User: The target is a bacterial transcriptional regulator: MTKEDAGSPPAGEGEKTPLIEYPSVYTFKVMGAQGAGFVEHVRELFKRFLGTELSPDSIREQPSSKGKYVSLSVSVYLLSEEQRRAIYDGLHKDERVIYYL

The starting nanobody, numbered sequentially along its chain: QVQLQESGGGLVQAGGSLRLSCAASGRTSSINRMGWYRQAPGKEREFVAVILRSGYTLYADSVKGRFTISRDNAKNTVYLQMNSLKPEDTAVYYCAALYAEYDDDDDDMDPSEYWGQGTQVTVSS

Modelled complex:
């Protein structure tokens, strides 16, 4: 499966999202393979997205009942919808991110 | 727990349009993401488009501006409107769904990915 640049040109307004008021804290769910320093990888990835390091409290690891994945909740102070879109695009393109929500 | 059925593929002339549908059945309330992937002969399967539960959409660069993904929640159906089709869009198109039950606080998250059987799209010059 090839990951490519995300984000659409205006696809029309047929795709509705919950209204988000900016600025606000938004939580991304990010999952990758168990082990191999995934938490550190995601911290560095978000540092590139944001231009600053996340605080230690910004990332919360969640258990996986089957132990196959590391599931992270990453809380980010978002300034705009364009920032949210850029982050999702970056998550989509990252080879170590298996799922994002 | 989730079954996916694609439809709408076929033969179309370059410059034409097709609309693919993917109907989901089973335990659809836990589907967090649905999307389209495609595989041309001799190539790896590649991402086309995805729509998240939030409604947020992502597209491959090769289809931006030509393809539109959308969802009808009442029918648990995702669509791919394909316009300005080119011969290089020829492929088997697969619907995929990410099924995940999770709680933001403390519950387990155990994602499963479900795939349809695929539908052939052939674009002739």
């Amino acid at each position: 499966m090839t990951k490519e640049d995300a984000g659409s040109p205006p696809a029309g307004e047929g795709e509705k999202t919950p209204l988000i008021e900016y600025p606000s804290v938004y939580t991304f769910k990010v999952m990758g393979a168990q082990g191999a320093g995934f938490v550190e990888h995601v911290r560095e990835l978000f540092k590139r997205f944001l231009g600053t390091e996340l605080s230690p409290d910004s990332i919360r690891e969640q258990p996986s009942s089957k132990g196959k994945y590391v599931s992270l909740s990453v809380s980010v102070y978002l300034l705009s919808e364009e920032q949210r879109r850029a982050i999702y695009d970056g998550l989509h393109k990252d080879e170590r991110v298996i799922y994002y929500l | 727990q989730v079954q996916l059925q694609e439809s709408g593929g076929g033969l179309v002339q370059a410059g034409g349009s097709l609309r693919l549908s993917c109907a989901a059945s089973g335990r659809t309330s836990s589907i967090n993401r649905m999307g389209w992937y495609r595989q041309a002969p001799g190539k790896e399967r590649e991402f086309v488009a995805v729509i998240l539960r939030s409604g947020y959409t992502l597209y491959a660069d090769s289809v931006k501006g030509r393809f539109t993904i959308s969802r009808d929640n009442a029918k648990n159906t995702v669509y791919l409107q394909m316009n300005s089709l080119k011969p290089e869009d020829t492929a088997v198109y697969y619907c995929a769904a990410l099924y995940a039950e999770y709680d933001d606080d403390d519950d387990d998250m155990d994602p499963s990915e479900y795939w349809g059987q695929g539908t052939q799209v052939t674009v002739s010059s």

Model: All structures and binding effects here are a prediction model's presumably reasonable guesses, not measurements.

User: The first trial is P111I. This CDR3 proline rests against the target's M31, Y69 and Y99. What happens?

Model: Computed binding goes down, so the starting design remains the template. The variant has no reliable placement; the compact proline ring may fit here better than a branched chain.

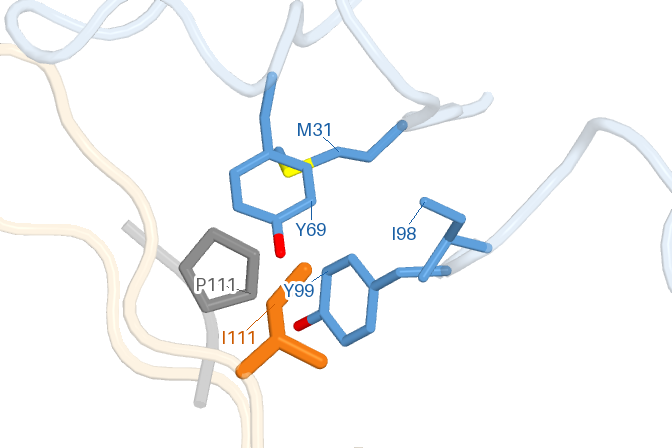
P111I beside target M31, Y69 and Y99, with the old side chain gray, the new one orange and target residues blue. Throughout, dashed lines are the polar contacts of just the one model drawn; a bond that most other predictions lack is treated as absent in the text.

User: What about R33N in CDR1? The arginine only grazes target Y99 and Y100.

Model: By the model, the variant is less likely to bind, and it is dropped. Its position is uncertain, and the arginine's faint contacts do not explain the loss.

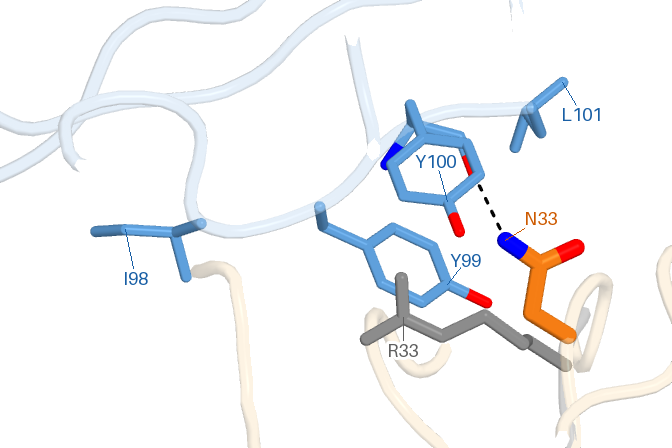
R33N near target Y99, Y100 and L101.

User: D106V replaces a CDR3 aspartate that just brushes target P63.

Model: The modelled interaction gets weaker, so D106 stays. No dependable contacts emerge; perhaps this loop position prefers a polar side chain.

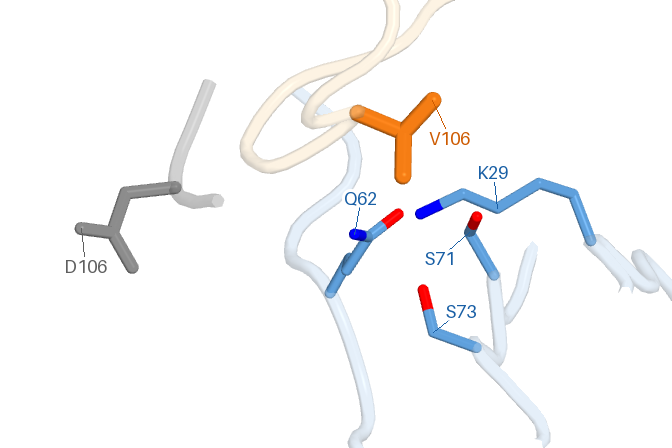
D106V overlaid on the template's pose, near target K29, Q62 and S71.

User: And L52F? In CDR2, the leucine lies against target Y88 and Y100.

Model: That is expected to reduce affinity, and leucine is retained. The model cannot place the variant with confidence. A rigid ring may be too bulky beside those tyrosines.

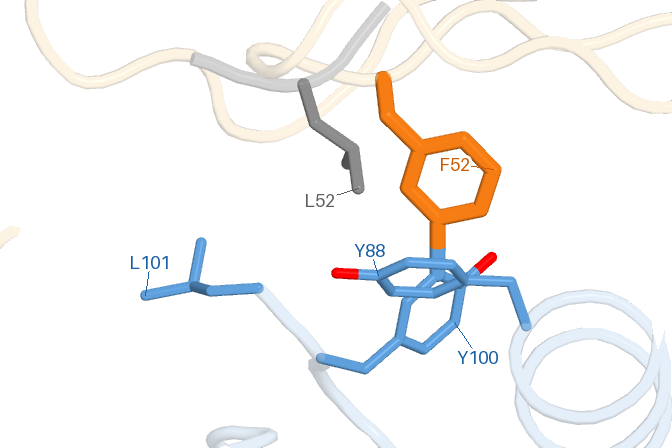
L52F with target Y88, Y100 and L101.

User: P111Y puts an aromatic where proline meets target M31, Y69 and Y99.

Model: Computed binding falls, and the template is unchanged. As with isoleucine, the arrangement is unresolved, suggesting that proline's small size or backbone constraint matters.

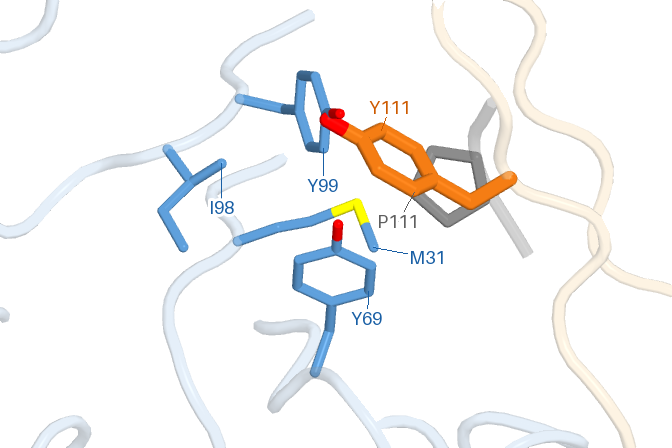
P111Y overlaid on the template's pose, beside target M31, Y69 and Y99.

User: How does L52I fare, given the leucine's contacts with target Y88 and Y100?

Model: It weakens the modelled interaction and is set aside. No trustworthy complex results. Isoleucine is the same size but branches nearer the backbone, so shape probably counts here as well as hydrophobicity.

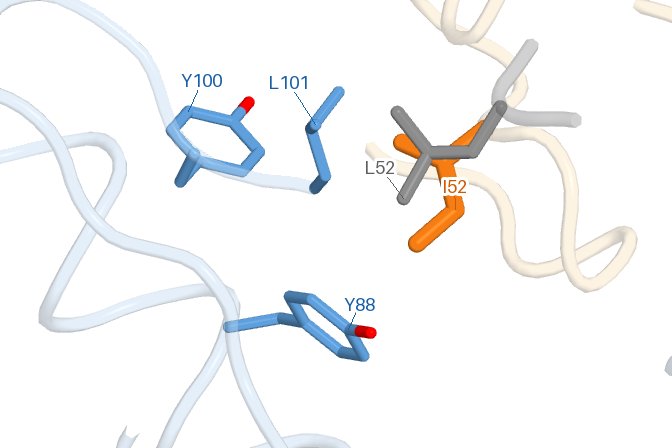
L52I with target Y88, Y100 and L101.

User: R33E reverses the charge of the arginine skimming target Y99 and Y100.

Model: The model makes this variant less likely to bind, so R33 stays. Its placement is unclear. Since neutral asparagine also loses ground, removing arginine may matter more than adding negative charge.

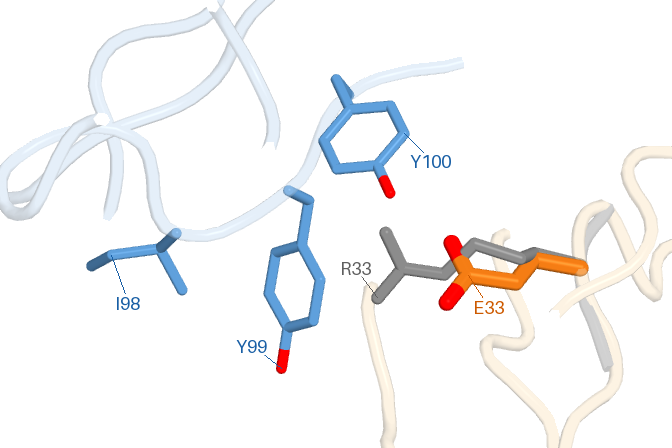
R33E overlaid on the template's pose, near target I98, Y99 and Y100.

User: What about A100V in CDR3? The alanine has no consistent contact with the target.

Model: Computed binding goes up sharply, and this becomes the template. Valine reaches target M31, and its extra methyl groups plausibly help bury that nonpolar side chain. The nanobody also shifts: its E113 gains a hydrogen bond to target Y99, while its Y56 loses one to the backbone of target R85.

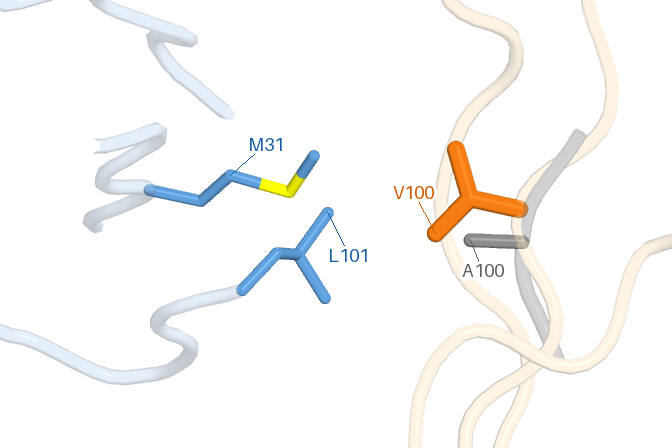
A100V beside target M31 and L101.

User: L58M changes a CDR2 leucine that sits against target H92 and Y100.

Model: The modelled interaction is about the same, so the template keeps leucine. Methionine still touches target H92 and trades Y100 for Y88, apparently a comparable nonpolar fit.

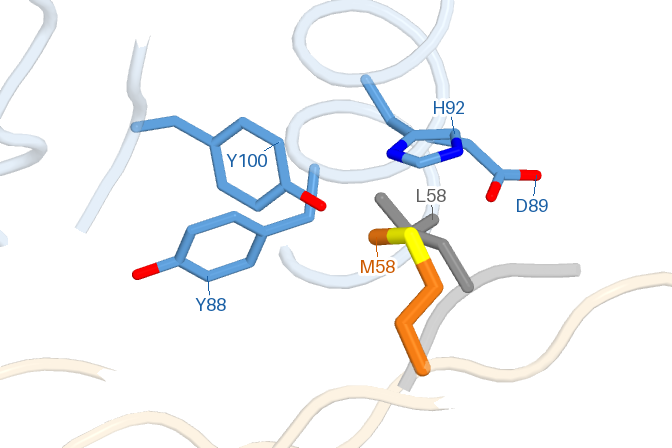
L58M among target Y88, H92 and Y100.

User: And R33F? In this template, the arginine hydrogen-bonds to the backbone of target Y100.

Model: Affinity is expected to drop greatly, and the replacement is discarded. The variant's contacts cannot be assigned, but phenylalanine's side chain has no way to donate that bond, a likely cause.

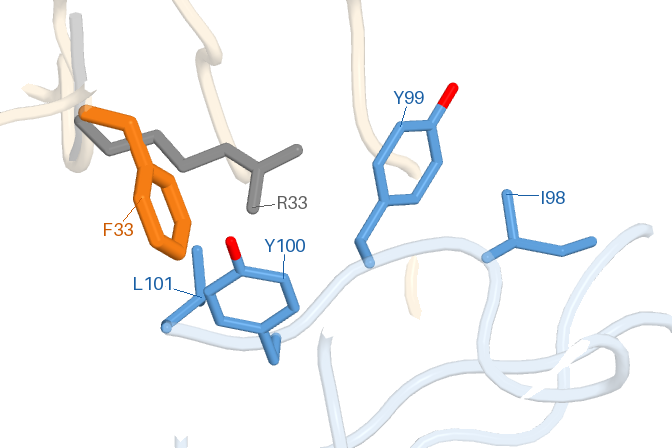
R33F overlaid on the template's pose, near target Y99, Y100 and L101.

User: D110T alters a CDR3 aspartate that hydrogen-bonds to the target's S64 and K66 backbone, and leans on its K66 and Y69.

Model: The modelled interaction gets much weaker, so D110 is kept. The complex is poorly defined. Threonine's neutral hydroxyl probably cannot stand in for a carboxylate along this lysine-bearing target loop.

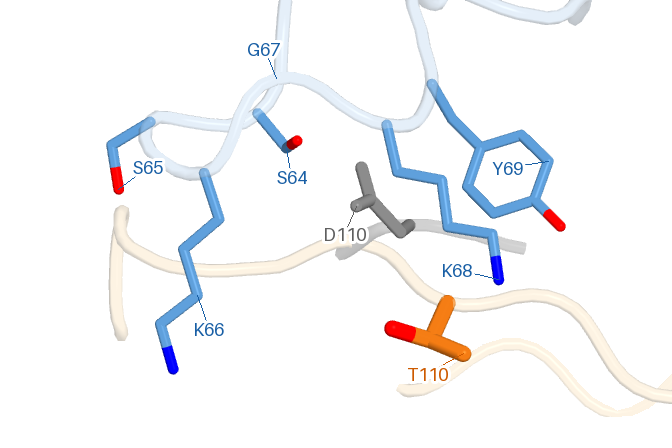
D110T beside the target's S64 to Y69 stretch.

User: What does E113Y do? This CDR3 glutamate lies against target Y99 and hydrogen-bonds to it.

Model: By the model, it leaves the nanobody far less likely to bind, and is not adopted. No clear binding mode appears. The ring may be too large, or the lost charge may matter.

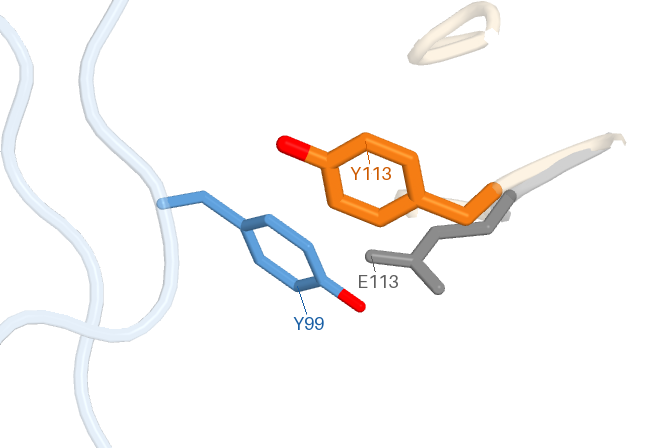
E113Y overlaid on the template's pose, next to target Y99.

User: D108E lengthens a CDR3 aspartate in marginal contact with target P63, S64 and S65.

Model: This is expected to enhance affinity, and it joins A100V in the template. Glutamate forms a salt bridge with target K29, hydrogen-bonds to target S71 and touches target Q62, while its backbone bonds to that of target S65. The extra methylene probably brings the charge within reach. Elsewhere, binder R33 gains contact with target L101, and binder E113 loses its hydrogen bond to target Y99.

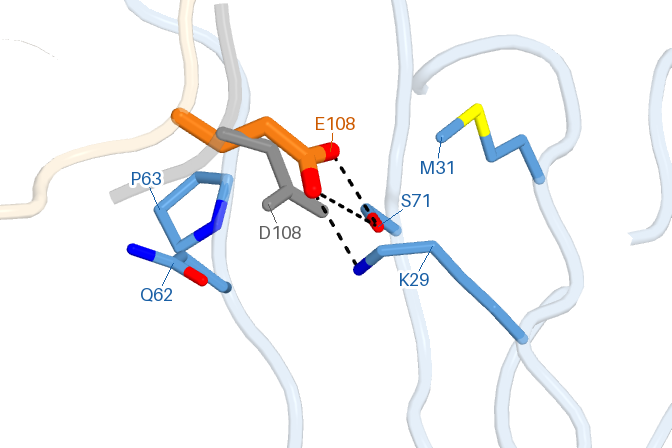
D108E with target K29, Q62 and S71.

User: And D107L next door? That aspartate makes no lasting target contact.

Model: The modelled interaction gets stronger, so the template takes this replacement too. Leucine settles along target P63, S64 and S65. It likely covers the proline ring and nearby carbon atoms, a surface less suited to a charged group.

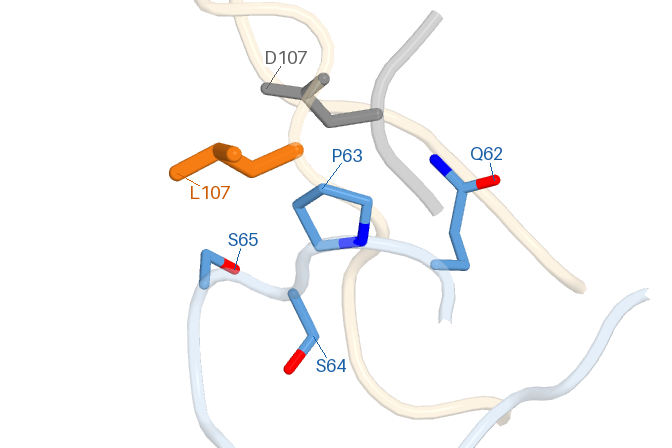
D107L alongside target P63, S64 and S65.

User: L98M swaps a CDR3 leucine nestled against target Y99 and L101.

Model: Computed binding goes down steeply, and L98 remains. The variant is not reliably positioned. Flexible, unbranched methionine may fill this hydrophobic patch less snugly.

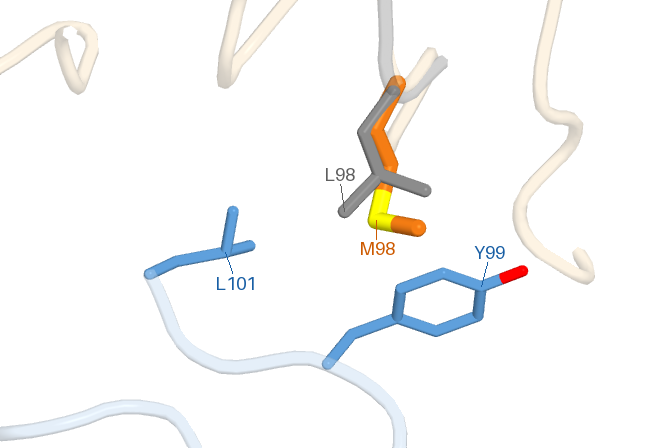
L98M overlaid on the template's pose, by target Y99 and L101.

User: How about L58H? The leucine now contacts target Y88 and H92.

Model: The variant is much less likely to bind, by the model, so leucine stays. Histidine still touches target H92 and hydrogen-bonds to target D89, but the nanobody moves. Its S54 and Y56 gain hydrogen bonds to target Y88 and D89, respectively, and its L52 meets target Y100. Meanwhile, its R33 loses the bond to target Y100, and its Y56 and L98 part from target R84 and L101. The new polar contacts apparently cannot repay that disruption.

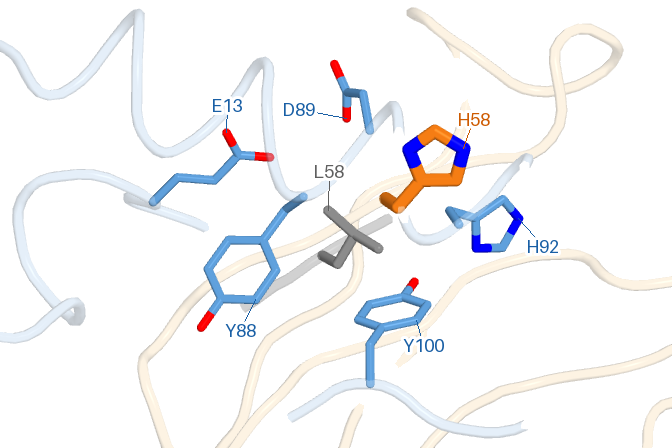
L58H among target Y88, D89 and H92.

User: R33L replaces the arginine that bonds to target Y100's backbone and rests on target L101.

Model: It is expected to reduce affinity greatly, and the template stands. The docking is again uncertain. Leucine is greasy but short and cannot donate a side-chain hydrogen bond; every replacement tried here suggests a need for arginine's reach and charged tip.

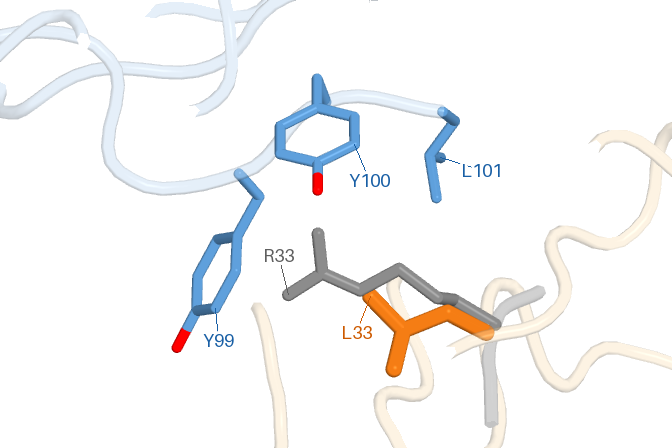
R33L overlaid on the template's pose, near target Y99, Y100 and L101.

User: And Y102Q? This CDR3 tyrosine lightly brushes target K29.

Model: The modelled interaction becomes far weaker, so tyrosine is retained. Glutamine finds no stable partner, and the nanobody shifts. Its L52 gains target Y100, but its L98 loses target L101 and its L107 loses target P63 and S64. The ring may therefore support the shape of CDR3.

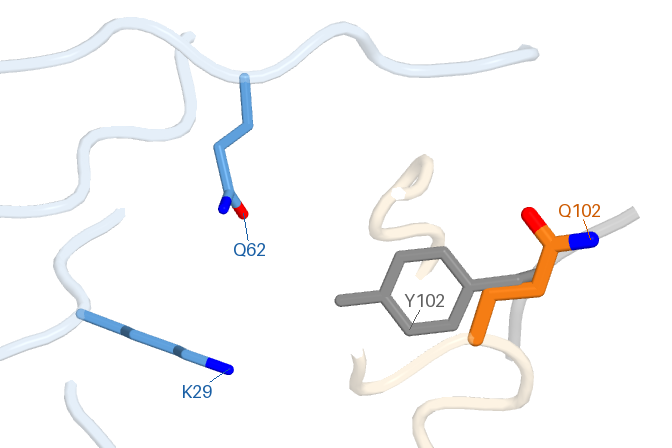
Y102Q near target K29 and Q62.

User: Which design ranks best overall?

Model: A100V/D107L/D108E has a confidently predicted interface and is, by the model, far more likely to bind than the start: QVQLQESGGGLVQAGGSLRLSCAASGRTSSINRMGWYRQAPGKEREFVAVILRSGYTLYADSVKGRFTISRDNAKNTVYLQMNSLKPEDTAVYYCAALYVEYDDDDLEMDPSEYWGQGTQVTVSS

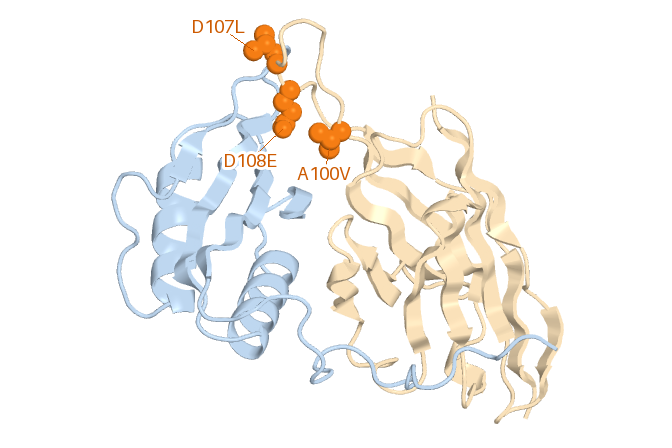
The whole complex, with the target pale blue, the binder pale orange and the A100V/D107L/D108E side chains as orange spheres.

User: What does this target want from a binder?

Model: The predictions favor closely fitting nonpolar side chains. In CDR3, V100 and P111 cover target M31, L98 meets target Y99 and L101, and L107 lies along target P63 to S65. In CDR2, L52, Y56 and L58 gather around Y88 on the target's helix.

They also favor polar groups with suitable reach: arginine at binder position 33 for the target's Y100 backbone, glutamate at 108 for its K29 and S71, and aspartate at 110 for its backbone around K68 and Y69. Binder E113 and Y102 are worth keeping despite modest direct contact.

The predictions argue against replacing binder R33 or P111, reshaping the leucines at 52 and 98, or putting histidine at 58, where methionine is tolerated.